# Fitting a nanobody to chloroplast ribosomal protein L9

An oily patch with charges beside it poses an awkward problem: a binder must cover the hydrophobic groups without stranding the charged ones away from water. That is the task on our target, the chloroplastic 50S ribosomal protein L9 from Pentapetalae, or possibly one domain of it. All structures and binding effects here are computed predictions, not measurements.

The target sequence: MHSSFRHMLSMFTFLQVKEEAQQLALIFETVGAFKVKRKGGKGKQIFGSVTAQDLVDIIKAQLQREVDKRVVDLPEIRETGEYIAELKLHPEVTARVKLNVSAN

The starting nanobody: EVQLVESGGGLVQPGGSLRLSCAASGRTDSIVLMGWFRQAPGKGRELVASINTMILRTYYPDSVEGRFTISRDNAKRMVYLQMNSLRAEDTAVYYCAARSVDERGSEPVYWGQGTQVTVSS

Predicted complex (target, then binder):
């Protein structure tokens, strides 16, 4: 009787959310850079930018993983190059995610 | 400290749908898990949905799988419970809950006041 109640409460109170975040961070940091292409302009310039939502969409498309875009800390991207995004997957777990931005 | 306020409860016919909302305020950036519980008269609370608020992974018990969907609105600090194909046995007070991580690594749970859902002809 009490076992079923404790199992349901355990799914909420004892689920290892930090460990889940750590495992996901390892995946993001080991898969290499995510590649992003934009229409090129003059020199290294690109049309538009690369946003937190773009990164969330790329992660979902390539790894079938979802993250809230509010966890993404991304520099302003207006040019081709290599960038680092930080994803706060848990208050105690931050993943560093590489982006390669190139022109078509 | 986290404050939770539920809304969207009401009376609905069997087979109908209802969407519950939970607004979170206070120290919401420390929330790692949100969920919905329900409690019918004379029964204990039971978990019906949960979501990791950062990774967005969800969980449902068999009793509601395929009928209930938990989701989050990134812009409004809201969590929703979409309830479809409602049955009389879904009649209960529904509570929003949030699991936080404090500065010591403790993981307190906060509860809303509850919203009544009644499924009846």
């Amino acid at each position: 009787m009490h076992s079923s109640f404790r199992h349901m409460l355990s799914m909420f109170t004892f689920l290892q959310v930090k460990e889940e975040a750590q495992q996901l961070a390892l995946i993001f940091e080991t898969v290499g850079a995510f590649k992003v292409k934009r229409k090129g302009g003059k020199g290294k310039q690109i049309f538009g930018s690369v946003t937190a939502q773009d990164l969330v969409d790329i992660i979902k498309a390539q790894l079938q993983r979802e993250v809230d875009k509010r966890v993404v800390d991304l520099p302003e991207i207006r040019e081709t190059g290599e960038y680092i995004a930080e994803l706060k997957l848990h208050p105690e777990v931050t993943a560093r995610v590489k982006l390669n931005v190139s022109a078509n | 400290e986290v404050q939770l306020v539920e809304s969207g409860g009401g009376l609905v016919q069997p087979g109908g749908s209802l969407r519950l909302s939970c607004a979170a305020s206070g120290r919401t950036d420390s929330i790692v898990l949100m969920g919905w519980f329900r409690q019918a008269p004379g029964k204990g609370r039971e978990l019906v949905a949960s979501i990791n608020t950062m990774i967005l992974r969800t969980y449902y018990p068999d009793s509601v799988e395929g009928r209930f969907t938990i989701s989050r609105d990134n812009a409004k600090r809201m969590v929703y419970l979409q309830m479809n194909s409602l049955r009389a046995e879904d009649t209960a007070v529904y509570y929003c809950a949030a699991r936080s991580v404090d500065e010591r690594g403790s993981e307190p749970v906060y509860w809303g006041q509850g919203t009544q859902v009644t499924v009846s002809s």

Numbering runs sequentially along each chain, with no antibody scheme. At the outset, the binder's CDR1, CDR3 and framework gather around target F12, while its CDR2 reaches from target E20 to the region around D68 and H90. Each mutant is made from, and compared with, the baseline: the best design so far.

## The CDR2 tip

Does swapping M to G at position 54 and L to G at position 56 make the binder less effective? Yes, it is predicted to be far less effective, and no reliable complex emerges. Binder M54 rests against target V71, L89, H90 and P91 and makes a backbone hydrogen bond with D68. Binder L56 lies along target E66, V67 and D68. Glycines offer no side chains for this packing and probably loosen the loop too.

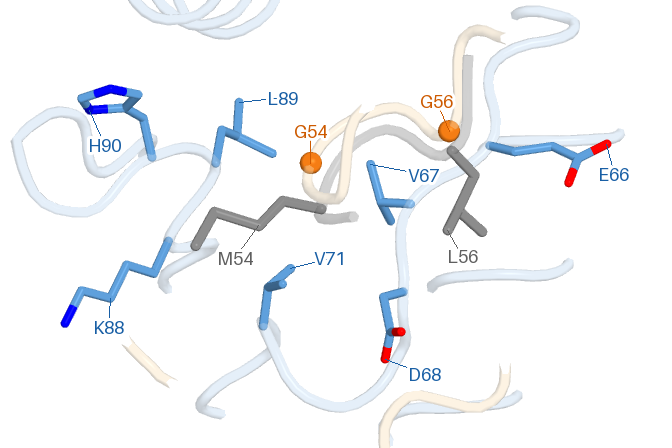
M to G at 54 and L to G at 56, overlaid on the baseline pose near target E66, V67, D68 and L89, with old side chains gray, new ones orange and target residues blue. Only one of the repeated predictions is pictured each time, with dashes for its possible hydrogen bonds; the text counts only contacts that most of the models share.

Does M to K at position 54 compromise binding? Yes, severely in the prediction, which yields no trustworthy pose. Lysine is long and flexible like methionine, but in this design its charge may be hard to accommodate near target V71, L89 and P91.

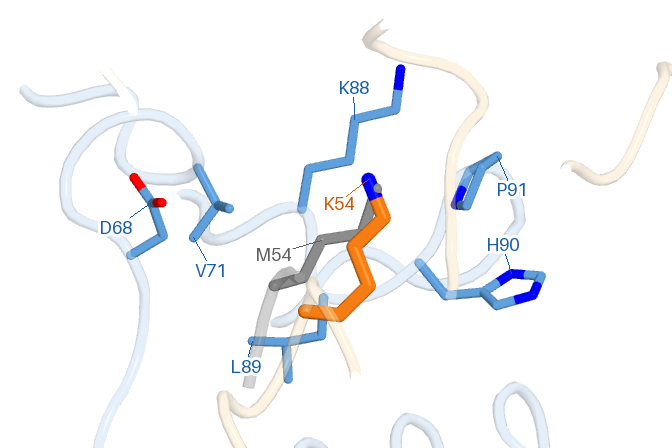
M to K at 54, overlaid on the baseline pose near target V71, L89, H90 and P91.

## CDR3 and the flanking loops

Do S to Y at position 30 and R to F at position 99 improve recognition of the target? Yes, predicted recognition improves, and both swaps enter the baseline. Binder R99 had hydrogen-bonded to the backbone of target F12, T13 and L15; F99 instead packs against S10, T13 and F14. The pose shifts, with several binder residues leaving target F12 while binder V32 and V101 pick up F14.

An aromatic ring plausibly suits this oily stretch. Binder S30 only grazed target P91 and Y30 has no lasting contact, but neither swap is tested alone.

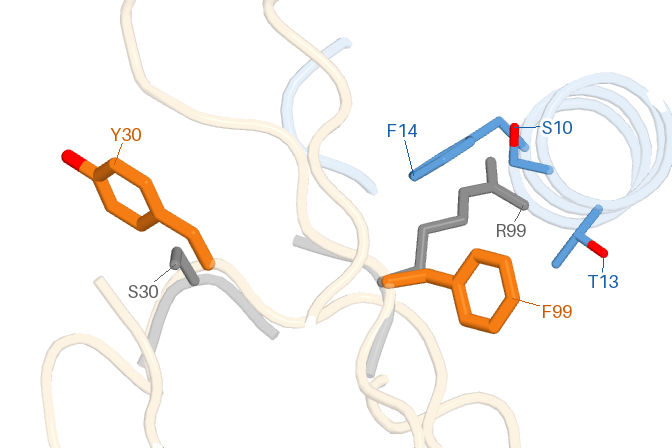
R to F at 99 and S to Y at 30 near target S10, T13 and F14, with the old binder overlaid on the new pose.

Is the binder less effective with D to T at position 29, L to F at position 56 and S to R at position 100? Yes, far less in the model, which finds no dependable placement. Binder D29 has no stable contact and S100 just brushes target F14. That makes crowding by the new ring against target E66, V67 and D68 a suspect, though any of the swaps could contribute.

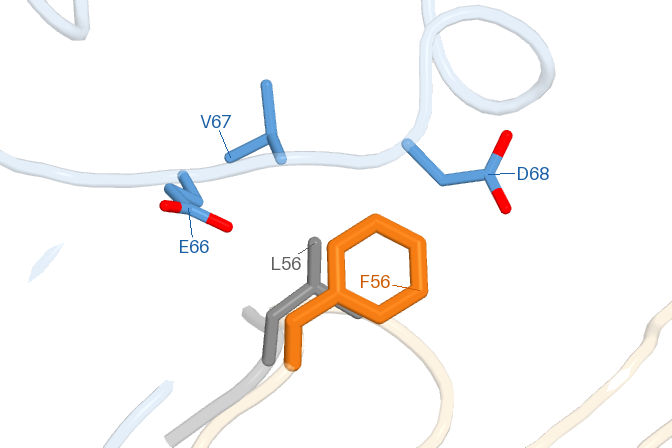
L to F at 56 beside target E66, V67 and D68.

Do N to I at position 52 and F to L at position 99 compromise binding? Yes, predicted binding falls sharply and the pose becomes uncertain. Isoleucine cannot reproduce binder N52's hydrogen bond to target E20, and leucine lacks the flat ring that meets target S10, T13 and F14. Either loss could matter.

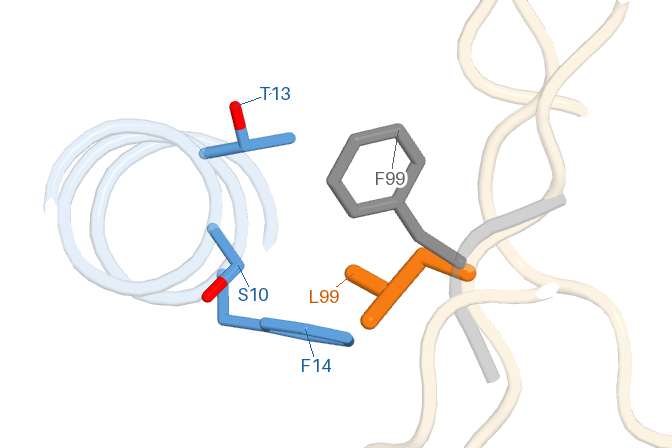
F to L at 99, overlaid on the baseline pose near target S10, T13 and F14.

Does recognition improve with M to W at position 54, F to L at position 99 and S to D at position 100? No, it is predicted to worsen greatly. In a shifted pose, binder W54 reaches target K88 but loses V71 and the backbone bond to D68. Binder L99 moves to target F14, L15 and V17, and D100 finds no regular partner. The bond from binder N52 to target E20 also disappears, so the bulky tryptophan may be displacing CDR2.

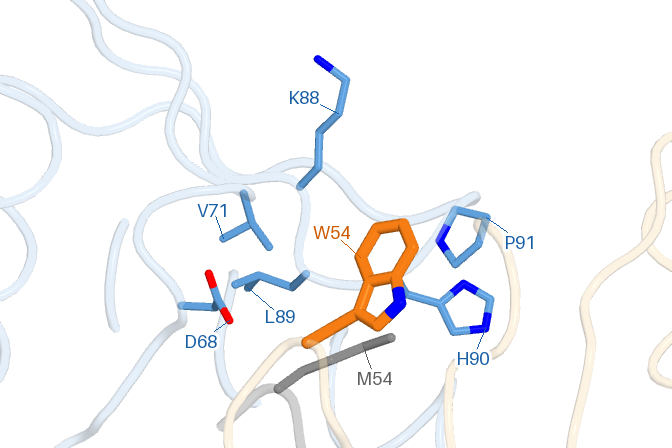
M to W at 54 among target D68, V71, K88, L89, H90 and P91.

## CDR2 and its acidic neighbors

On this baseline, do M to G at position 54 and L to G at position 56 make the binder less effective? Yes, the predicted loss is again large, with no credible pose. Binder Y30 and F99 apparently cannot make up for stripping away the packing around target V67 and L89.

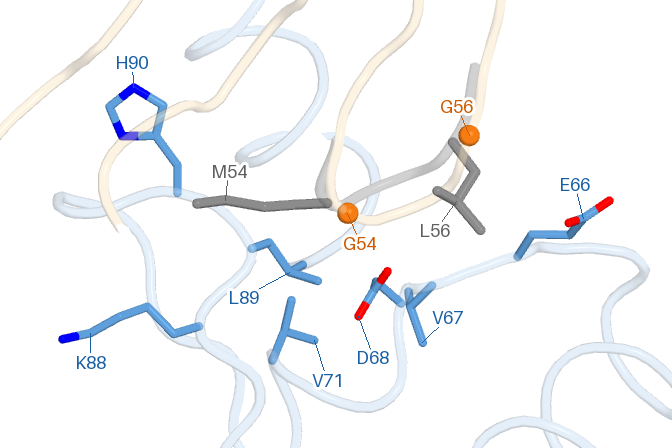
M to G at 54 and L to G at 56, overlaid on the baseline pose near target V67, D68, V71 and L89.

Does R to K at position 57 compromise binding? No, it is a predicted improvement and joins the baseline. Both side chains form a salt bridge with target E20, and binder N74 gains a hydrogen bond to target D68. Lysine's smaller charged tip may let the loop settle differently, though the contacts offer little explanation.

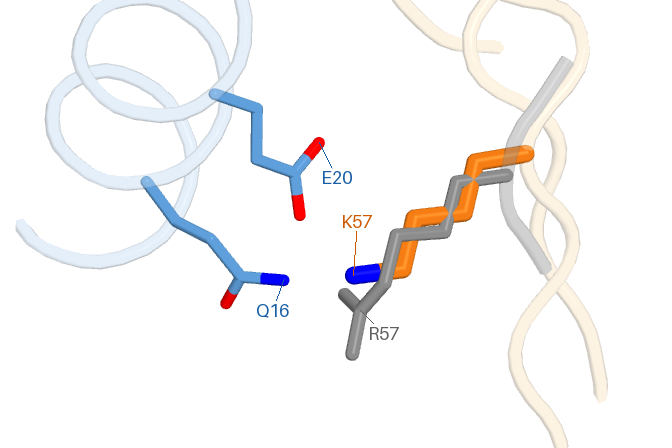
R to K at 57 beside target Q16 and E20.

Do Y to S at position 30 and M to K at position 54 confer better recognition? No, computed recognition is much worse, and no convincing complex forms. Binder Y30 has no persistent contact to lose, whereas M54 sits against target V71, L89, H90 and P91. The result echoes the lone lysine swap, although position 30 could play a part.

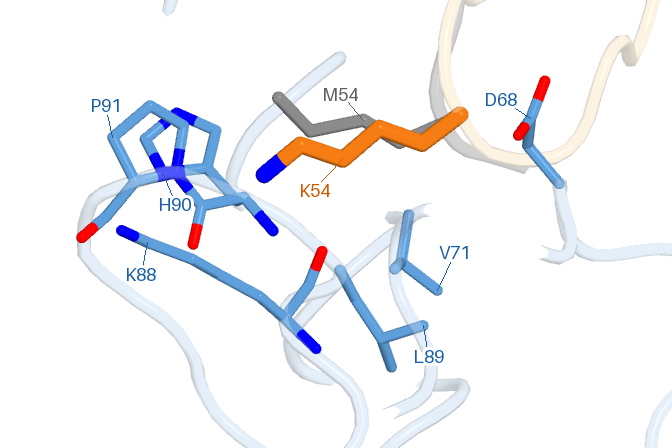
M to K at 54, overlaid on the baseline pose near target D68, V71, L89 and P91.

## Around the target's F14

Do F to Y at position 99 and E to D at position 107 leave the binder less effective? Yes, far less by prediction. The pose shifts, and binder Y99 trades target S10 and T13 for L15 and V17 while keeping F14. Binder E107 had packed against target F14, but the shorter D107 loses touch, and binder I55 leaves target A21. The added hydroxyl, the shortened acid or both may be responsible.

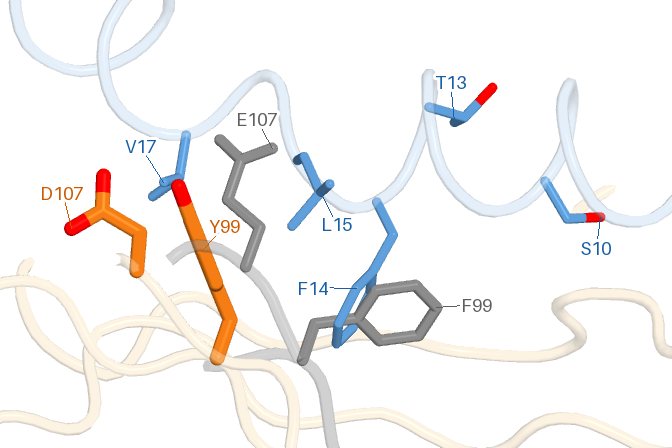
F to Y at 99 and E to D at 107 near target S10, T13, F14, L15 and V17.

Do L to A at position 33, M to K at position 54 and K to R at position 57 compromise binding? No, the model rates this an improvement, and all three carry forward. The pose shifts: where binder L33 met target T13 and V17, A33 meets F14, and binder framework residue F37 gains target S10, M11 and F14. Binder K54 keeps the backbone bond to target D68 and the packing on V71 and L89, but gives up H90 and P91. The restored binder R57 only skims target E20.

Lysine 54 fared badly twice before, so its effect seems to depend on its surroundings. Perhaps the small alanine makes room for target F14, allowing a pose that tolerates the lysine, but no mutant isolates that swap.

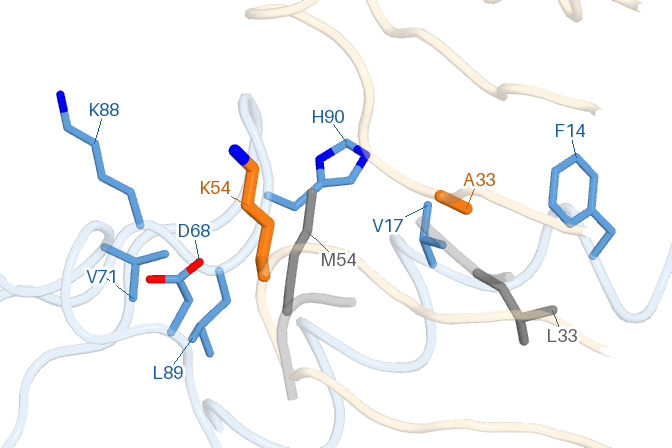
M to K at 54 and L to A at 33 with target F14, V17, D68, V71 and L89.

Does recognition improve with A to I at position 33, M to V at position 34 and F to M at position 99? No, the prediction is far worse. Binder A33 and F99 had packed against target F14, with F99 also covering L15 and V17 and binder M34 grazing F14. In the shifted pose, none of the replacements holds a contact, and binder F37 loses target S10. Added bulk at 33 and the missing ring at 99 may both disturb the fit.

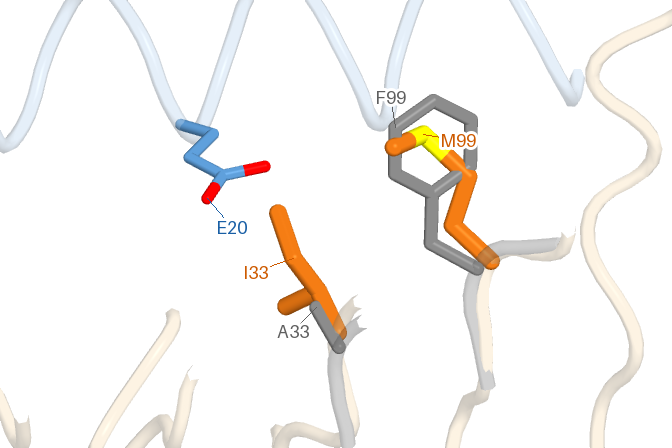
F to M at 99 and A to I at 33, with target E20 drawn and the old binder overlaid on the new pose.

## The target's E20 and the H90–P91 loop

Does N to D at position 52 make the binder less effective? Yes, the expected loss is large, and the model cannot settle on a pose. Binder N52 lies against target V17 and hydrogen-bonds to E20. Aspartate has nearly the same shape, but replaces the donor with a negative charge that probably repels E20.

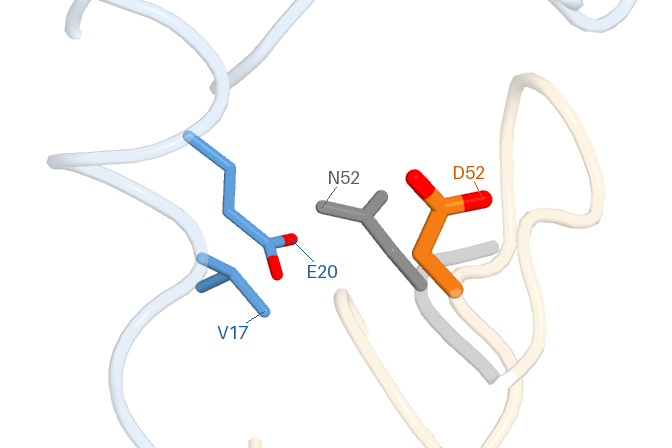
N to D at 52, overlaid on the baseline pose near target V17 and E20.

Does V to G at position 101 compromise binding? Yes, heavily in the prediction, leaving no reliable pose. Binder V101 rests on the rings of target H90 and P91. Glycine removes that packing and may make CDR3 too flexible.

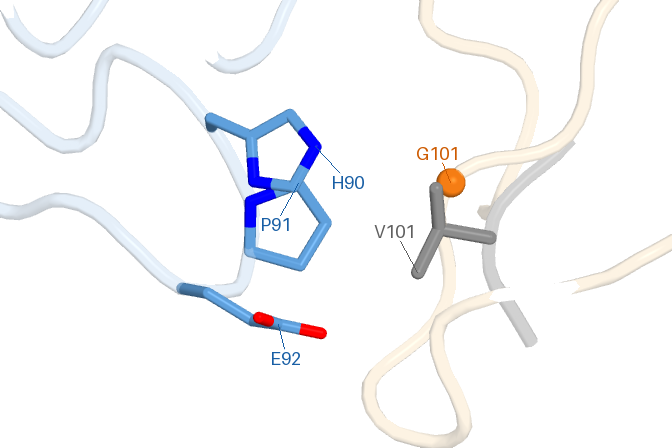
V to G at 101, overlaid on the baseline pose near target H90, P91 and E92.

Do K to A at position 54, L to G at position 56 and V to I at position 101 improve recognition? No, predicted recognition drops steeply, with no well-defined complex. The first two swaps cut back the binder side chains covering target E66, V67, D68, V71 and L89, while the third adds bulk against H90 and P91. Their effects cannot be separated.

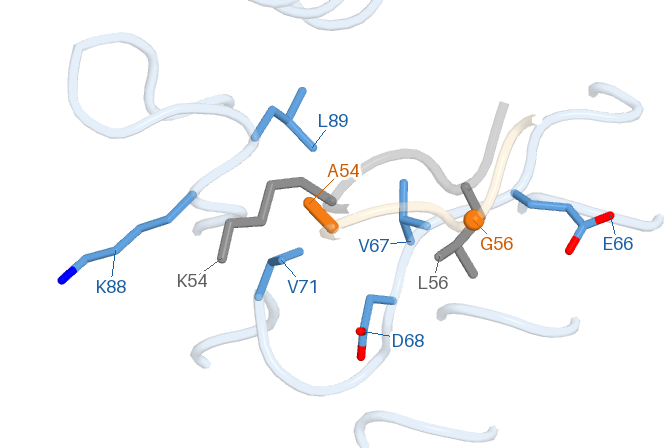
K to A at 54 and L to G at 56, overlaid on the baseline pose near target E66, V67, V71 and L89.

Is the binder less effective with V to L at position 101? Yes, it is predicted to be less effective, though the drop is milder than with glycine. Binder L101 still touches target H90 and P91, and an unfavorable approach between binder E107 and target E92 disappears. The contacts therefore do not explain the decline; valine's compact shape may simply fit better.

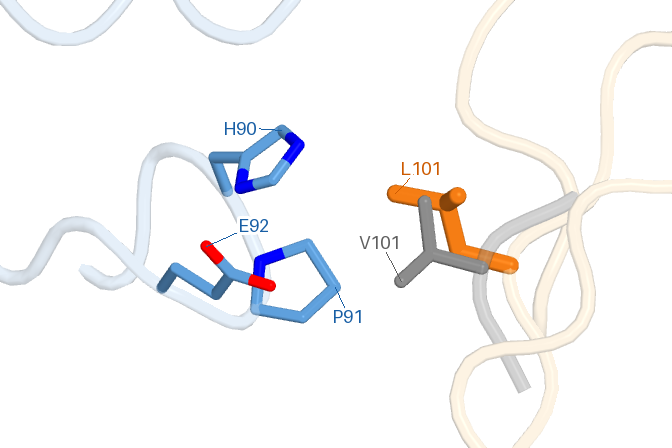
V to L at 101 beside target H90, P91 and E92.

Do N to M at position 52 and V to P at position 101 compromise binding? Yes, the computed penalty is large and no pose is convincing. Methionine cannot supply the hydrogen bond to target E20, and proline may bend CDR3 away from target H90 and P91.

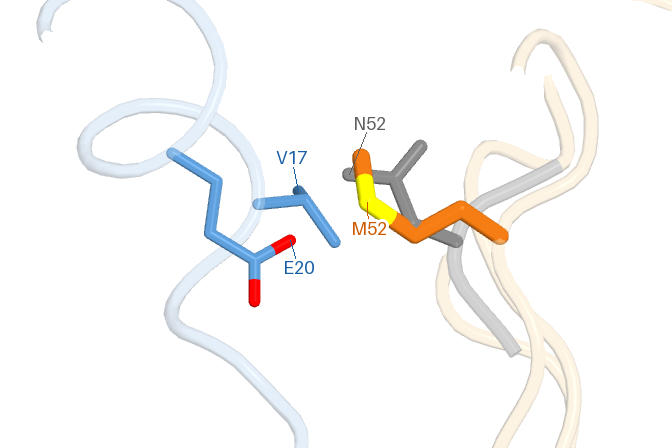
N to M at 52, overlaid on the baseline pose near target V17 and E20.

## What this surface asks of a binder

The best design differs from the start by S to Y at position 30, L to A at position 33, M to K at position 54 and R to F at position 99. It is predicted to bind far better, with a confidently modelled interface.

Its sequence: EVQLVESGGGLVQPGGSLRLSCAASGRTDYIVAMGWFRQAPGKGRELVASINTKILRTYYPDSVEGRFTISRDNAKRMVYLQMNSLRAEDTAVYYCAAFSVDERGSEPVYWGQGTQVTVSS

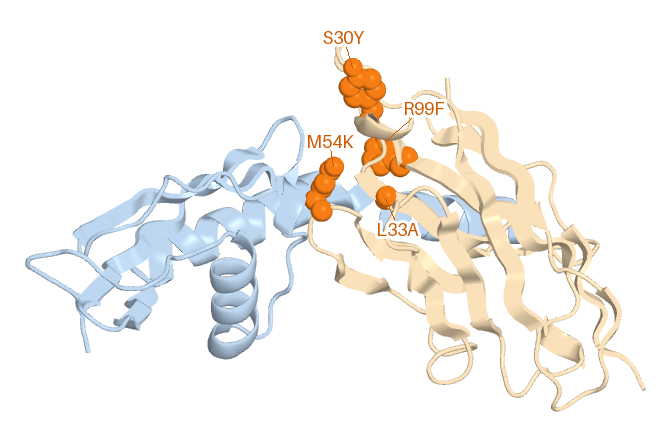
The whole final complex, with the target pale blue, the binder pale orange and side chains that differ from the start shown as orange spheres.

The predictions favor a hydrophobic cradle for target F14, built from a small residue at binder position 33, phenylalanine at 99 and framework residues including F37 and L47. They also favor a compact valine at binder 101 against target H90 and P91.

In the binder's CDR2, the preferred pattern is a neutral hydrogen-bond donor at 52 facing target E20 and leucine at 56 along target E66 to D68. Position 54 appears to need a long, flexible side chain over target V71 and L89, with its backbone bonded to D68. Methionine serves there, while lysine succeeds only alongside other swaps.

The predictions argue against an acid at binder position 52 and against glycine or leucine at 101. More tentatively, since these swaps come in combinations, they discourage losing the donor at 52, replacing F99, and making 54 or 56 either tiny or aromatic.